The binder covered a helix, the loop leading into it and a neighboring β-strand on the surface of the CRISPR-associated endonuclease Cas6 from Prevotellaceae. This 87-residue minibinder laid its first helix against the target helix and paired its fourth strand with the target strand. All structures and binding effects came from computation and are plausible estimates, not measurements.

Target sequence: MTQINTLVLCMDTPLKSSELARFRGAVNAVISSHNILFHNHNGQYFRYAYPLIQYKCLAGKAAIVAIGEGVVAMEELFAGTDFSIRLGKRTIALQIESIKAEEVKVSQSIVPIVYQLYDWLPFNEANYEHFLSISRMVERVELLERILTGNILSLFKGLDVFIDFPLHIEIMHYVQKAPVAYKEVKLMRFDVSFMANVPLPNYVGLGRHSSVGAGLLIRKNNNIQY

Starting binder sequence: GVELFLSLPSVEEYFEEKLEKRGIDPGDYTVRSETYDYEYYSENYHYFTFEADGIDYNALVYFVVDNDGDMLEFLYRLRDANDPDDF

This is the structural model for those sequences.
Amino acid sequence: MTQINTLVLCMDTPLKSSELARFRGAVNAVISSHNILFHNHNGQYFRYAYPLIQYKCLAGKAAIVAIGEGVVAMEELFAGTDFSIRLGKRTIALQIESIKAEEVKVSQSIVPIVYQLYDWLPFNEANYEHFLSISRMVERVELLERILTGNILSLFKGLDVFIDFPLHIEIMHYVQKAPVAYKEVKLMRFDVSFMANVPLPNYVGLGRHSSVGAGLLIRKNNNIQY
Amino acid sequence: GVELFLSLPSVEEYFEEKLEKRGIDPGDYTVRSETYDYEYYSENYHYFTFEADGIDYNALVYFVVDNDGDMLEFLYRLRDANDPDDF
Repeated sequence: MTQINTLVLCMDTPLKSSELARFRGAVNAVISSHNILFHNHNGQYFRYAYPLIQYKCLAGKAAIVAIGEGVVAMEELFAGTDFSIRLGKRTIALQIESIKAEEVKVSQSIVPIVYQLYDWLPFNEANYEHFLSISRMVERVELLERILTGNILSLFKGLDVFIDFPLHIEIMHYVQKAPVAYKEVKLMRFDVSFMANVPLPNYVGLGRHSSVGAGLLIRKNNNIQY
Repeated sequence: GVELFLSLPSVEEYFEEKLEKRGIDPGDYTVRSETYDYEYYSENYHYFTFEADGIDYNALVYFVVDNDGDMLEFLYRLRDANDPDDF
């Protein structure tokens, strides 16, 4: 397959990024166990690399992003199901405010495409130790580029998308931000600008904890207004 | 120590490898470097100027290094000096 379909459900529920893991848990608690496809892609129960149902905070509100087969799994959220979730101390009737669909054809682009990647968590233990051991600038940046390339390949593998051209990924800018904790593990966190030779969908996650808001990918608009 | 990431040879190696991947030979380029030291970090600017195949290029390698030697920020930019919309 050379196409990636995405569906973004924006809720009317205010949400902080710190609440995304709790939001995921609350949604999973109310989704019927018969929706096997939804539960298989939620990022909690399978060891497979890429989650096809992801939870985001967009414009200060809760959102759910479905990717590929995840789109089919999300159709039951549209069935007019009136369900309430418990988010902390609050009980909330979950309502969809807007829906956005995108289709991206995965093919080699001759013109570089610029992306922004927010709150990227590139490191597991092994590549964190490797990164810290590198003393040369070119090798440090290349390691980050290899990890990012691997994250994009994981997206493609999770969607059964096969490319017959080499990926070229070039990081042009990164900023290391304050670390973030997941279950008492502190992780290095970056905002990144990069170029790629392939179209990628908006709002999908790359890297660790992408199912709960980390590594949010946004394609930069090539038309710049000053 | 921050000298491993701040050395001009290391920055020049990065610049040269980025150009090689794009098929650009910078020849005898000029570099101008500026460093600004603050209490907990330094800002480091390296401005490269060269001509290749009739095009005048400017490049910037910029980074922020903290007192522990961690690179907190990194930026690389290459542009045609006569085309403000060039990347």

Each mutant was made from the best design so far, initially the starting binder. Residues belong to the binder unless assigned to the target.

Phe87→Asn replaced the C-terminal residue, which lay against target Val114 and Met172. The mutant showed essentially unchanged predicted binding and was not kept. Asn87 made no lasting contact, suggesting that the terminal ring contributed little.

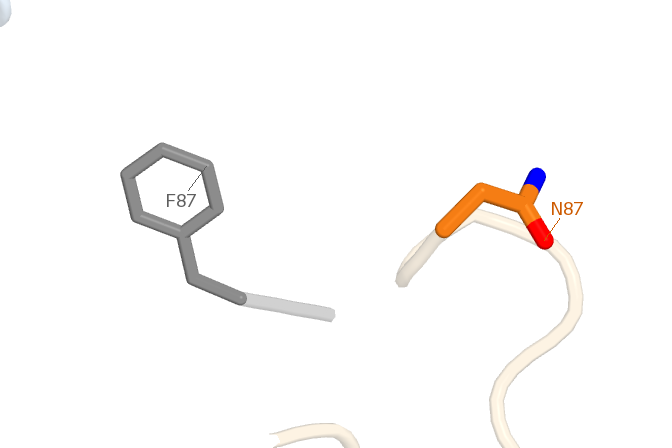
Phe87→Asn, with the old binder laid onto the new pose, the old side chain gray and the new one orange; target residues, blue elsewhere, are too distant to be drawn. Throughout, dashed lines are the polar contacts of just the one model drawn; the text follows the consensus of the predictions, so the two can differ.

Phe74→Lys altered a fourth-strand residue that touched target Val141 and Tyr174 and shared a backbone hydrogen bond with the latter. The interface was predicted to bind far worse. No reliable binding pose emerged, probably because a charge was poorly tolerated in this hydrophobic site.

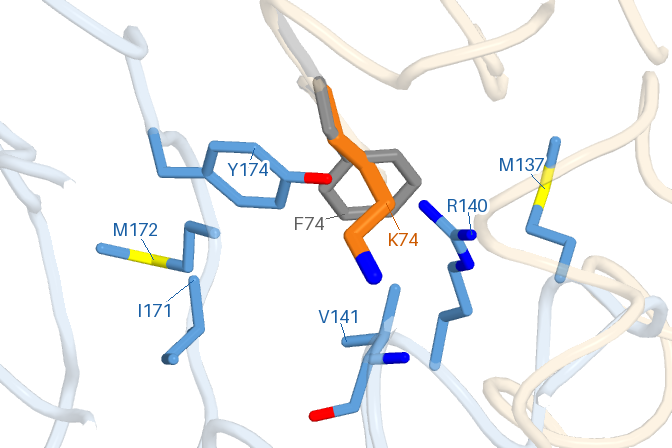
Phe74→Lys laid onto the earlier pose, near target Met137, Val141 and Tyr174.

Glu73→Ile removed a side chain that hydrogen-bonded to target His173 and rested against target Val175. Applied to the best design so far, it strongly disfavored predicted binding. The binder could not be placed with confidence, suggesting that hydrophobic bulk was no substitute for the polar contact.

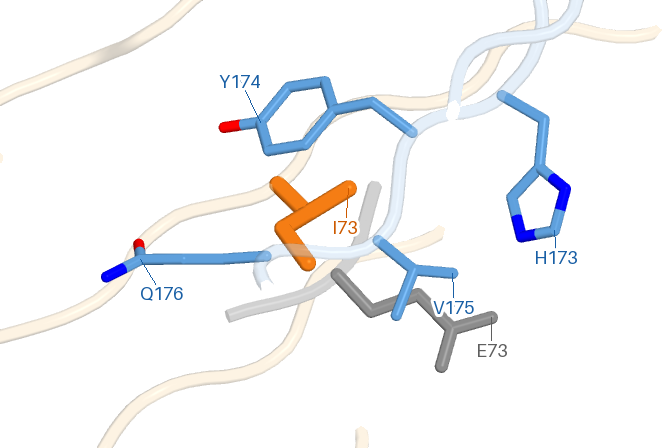
Glu73→Ile laid onto the earlier pose, beside target His173 and Val175.

Leu72→Trp/Glu73→Gln/Phe74→Val changed both of those positions along with Leu72, whose backbone paired with target Gln176. The mutant showed much poorer predicted binding. Its pose was uncertain; strand pairing may have suffered, but no single mutation could be blamed.

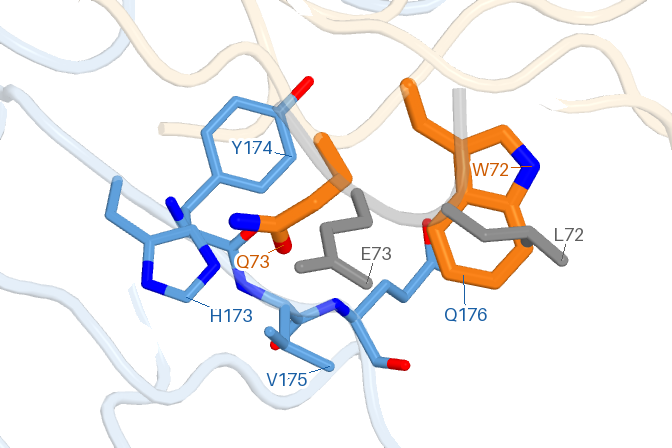
Leu72→Trp and Glu73→Gln laid onto the earlier pose, along target His173 to Gln176.

Tyr14→Arg/Arg22→Pro/Met71→Val affected the packing of Tyr14 against target Met137, Val138 and Val141, the salt bridge from Arg22 to target Glu170, and the contact of Met71 with target Tyr174. Predicted binding fell far behind that of the best design so far, and no dependable complex was obtained. A charge on the hydrophobic patch and a proline in the helix were both plausible causes, though neither was isolated.

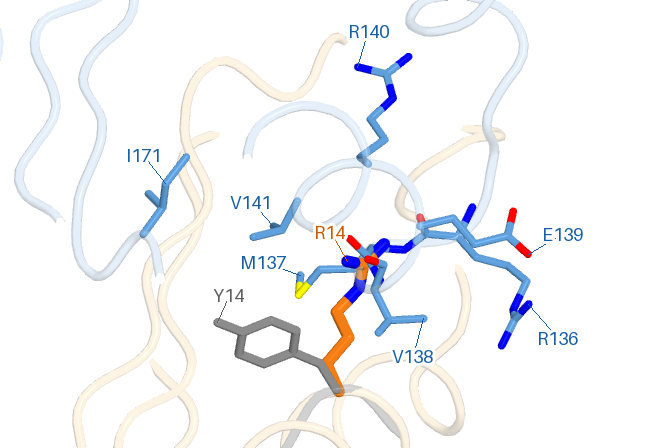
Tyr14→Arg laid onto the earlier pose, near target Met137, Val138 and Val141.

Glu13→Val/Glu17→Gln/Glu73→Met removed acidic groups that respectively formed a salt bridge with target Arg136, sat near the like charge of target Glu142 and hydrogen-bonded to target His173. The mutant showed greatly reduced predicted binding, so the starting design remained in place. With the pose unresolved, it could only be inferred that lost polar contacts might have outweighed any relief of repulsion.

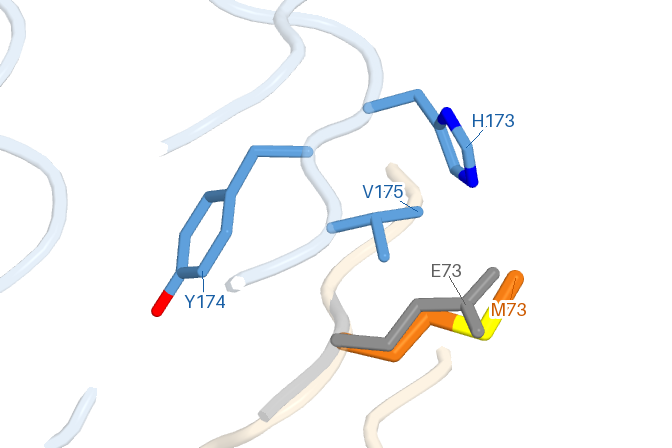
Glu73→Met beside target His173, Tyr174 and Val175.

Arg22→Lys exchanged the basic residue that paired with target Glu170. The interface was predicted to bind far better, and this mutant became the best design so far. Lys22 kept the salt bridge, while Val2 gained contacts with target Ser133, Ile134 and Ser135. The contacts at position 22 itself did not explain so large a gain.

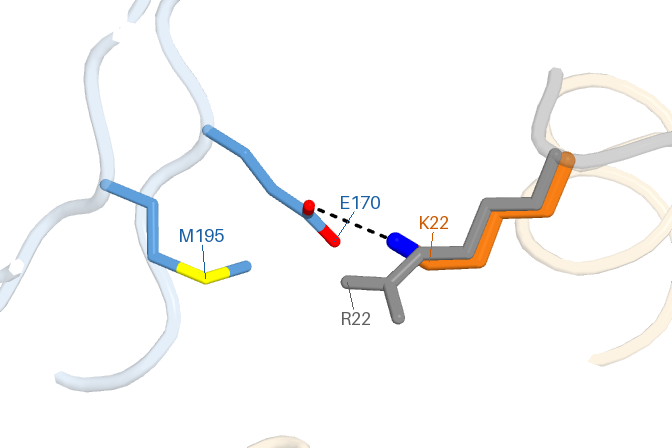
Arg22→Lys near target Glu170 and Met195.

Leu75→Ala shortened a strand residue that leaned on target His173. The mutation was about neutral for predicted binding and was not retained. Alanine still reached the histidine, so a large side chain appeared unnecessary.

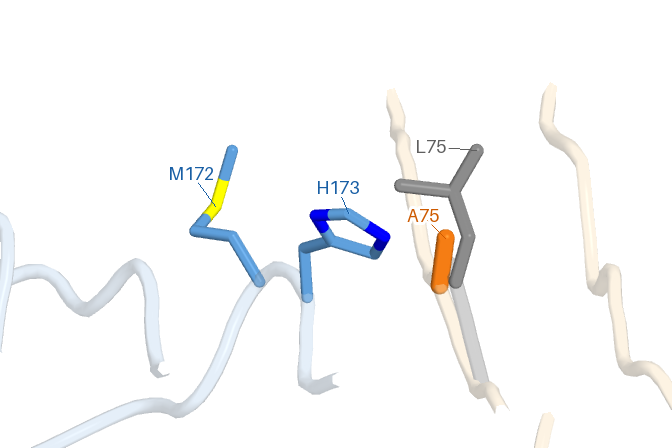
Leu75→Ala beside target Met172 and His173.

Leu75→Trp enlarged the same neighbor of target His173. The mutant showed poorer predicted binding. Tryptophan preserved that contact without adding others, and Val2 lost touch with target Ile134. The bulky ring may have shifted how the binder sat.

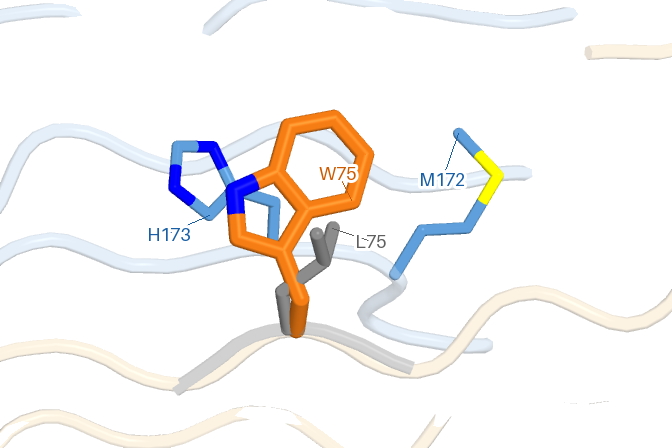
Leu75→Trp beside target Met172 and His173.

Met71→Gln changed a loop residue that, in this background, only grazed target Met137, Tyr174 and Gln176. Predicted binding trailed that of the best design so far by a wide margin. Gln71 hydrogen-bonded to target Tyr174, Phe5 reached target Arg140 and Val61 met target Met137, but Val2 lost its packing along target Ser133 to Ser135. That loss, or a polar amide beside the hydrophobic patch, may have outweighed the gains.

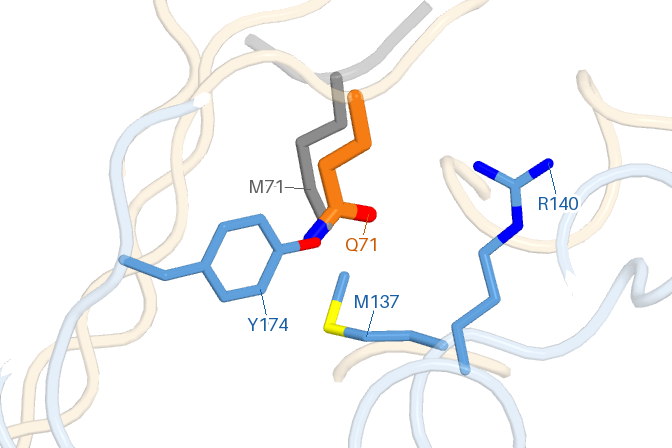
Met71→Gln among target Met137, Arg140 and Tyr174.

Phe5→Asp replaced a loop residue that lay against target Ser135 and formed a backbone hydrogen bond with it. The mutant showed improved predicted binding and was carried forward with Lys22. Asp5 kept only the backbone bond. A carboxylate may have suited this polar loop, near target Arg136 and Arg140, although no new salt bridge appeared.

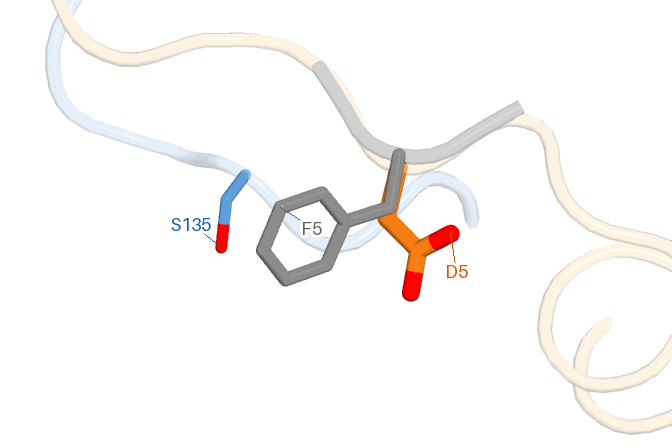
Phe5→Asp next to target Ser135.

Asp86→Glu lengthened a tail residue that had no persistent target contact. The interface was predicted to bind about as before, and the mutation was dropped. Glu86 likewise found no steady partner, which probably explained the indifference.

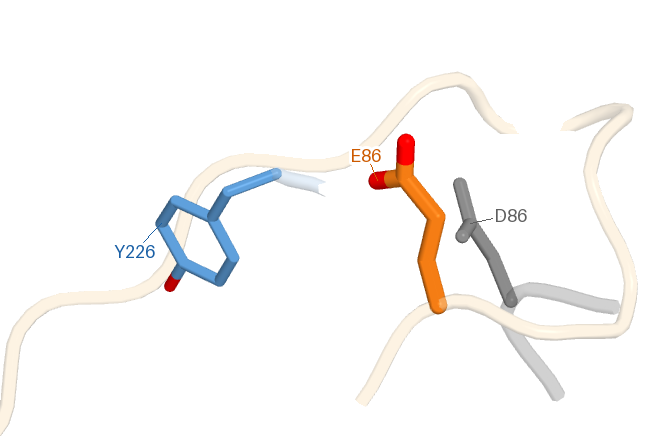
Asp86→Glu with target Tyr226.

Phe74→Leu removed a ring that now touched target Met137, Val141 and Tyr174. Applied to the best design so far, it was roughly neutral for predicted binding and was not adopted. Leu74 retained only the packing and backbone bond with target Tyr174. Elsewhere, Leu6, Lys18 and Lys21 gained contacts with target Met137, Ile171 and Glu145, respectively, while Val2 lost a backbone bond to target Leu132 and Val11 left target Met137. These shifts may have balanced out.

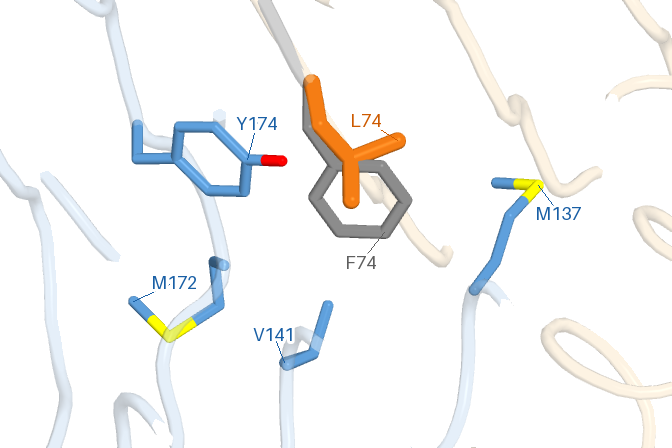
Phe74→Leu among target Met137, Val141, Met172 and Tyr174.

Lys22→Arg restored the original residue at the salt bridge to target Glu170. The mutant showed much the same predicted binding, so lysine stayed. Arginine formed the same bridge, suggesting that either base could serve and that the earlier advantage of lysine depended on context.

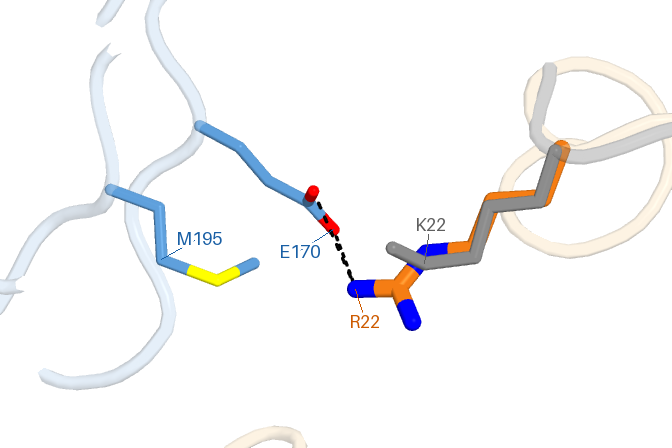
Lys22→Arg near target Glu170 and Met195.

Lys22→Arg/Phe74→Leu/Asp86→Ser changed the partner of target Glu170, the ring on the hydrophobic patch and the unengaged tail residue together. Predicted binding surpassed that of the best design so far, and all three mutations were kept. Arg22 held the salt bridge, Leu74 stayed on target Tyr174 and Ser86 remained free. As with Phe74→Leu alone, Leu6 reached target Met137 and Lys18 bonded to the backbone of target Ile171; Lys21 also traded target Glu142 for Glu145. The first two mutations had been neutral singly and the third was not tested alone, so the source of the gain remained unclear.

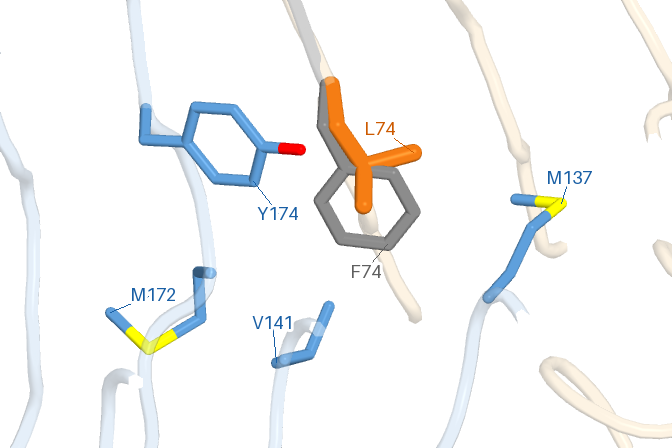
Phe74→Leu in the triple mutant, among target Met137, Val141, Met172 and Tyr174.

Val11→Ile/Glu73→Ser/Leu75→Ile altered a helix residue that brushed target Met137 and both strand residues touching target His173. The mutant showed sharply reduced predicted binding. The isoleucines preserved their predecessors' contacts, but Ser73 lost the histidine and touched only target Val175. Phe63 left target Met137, and Tyr76 gained packing against target Met172. The lost hydrogen bond was a likely contributor, consistent with Glu73→Ile, but was not isolated here.

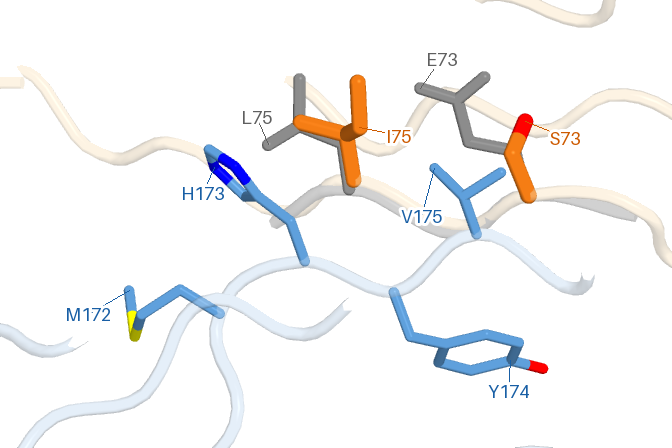
Glu73→Ser and Leu75→Ile along target Met172 to Val175.

The best design overall carried Phe5→Asp/Phe74→Leu/Asp86→Ser, with position 22 back at arginine. It was predicted to bind far better than the starting design, and its interface was modelled with confidence.

Final binder sequence: GVELDLSLPSVEEYFEEKLEKRGIDPGDYTVRSETYDYEYYSENYHYFTFEADGIDYNALVYFVVDNDGDMLELLYRLRDANDPDSF

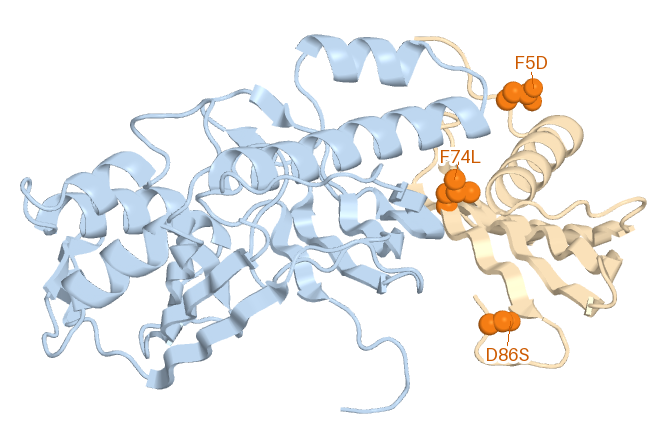
The final complex, with the target pale blue, the binder pale orange and the side chains changed by Phe5→Asp/Phe74→Leu/Asp86→Ser as orange spheres.

Taken together, the predictions favored a binder strand whose backbone at positions 72, 74 and 76 paired with target Gln176, Tyr174 and Met172, with glutamate at 73 facing target His173 and leucine or phenylalanine at 74. Tyr14, Met71 and other nonpolar side chains covered the patch around target Met137. Charged partners bordered it: Glu13 for target Arg136, and basic residues at 18, 21 and 22 for target Glu145 and Glu170. The N-terminal loop followed target Leu132 to Ser135, with aspartate preferred over phenylalanine at 5, whereas the side chains at 75 and 87 could be trimmed at little cost. The predictions disfavored lysine at 74, glutamine at 71, tryptophan at 75 and every mutant lacking Glu73, although most of those lacking it also carried other mutations.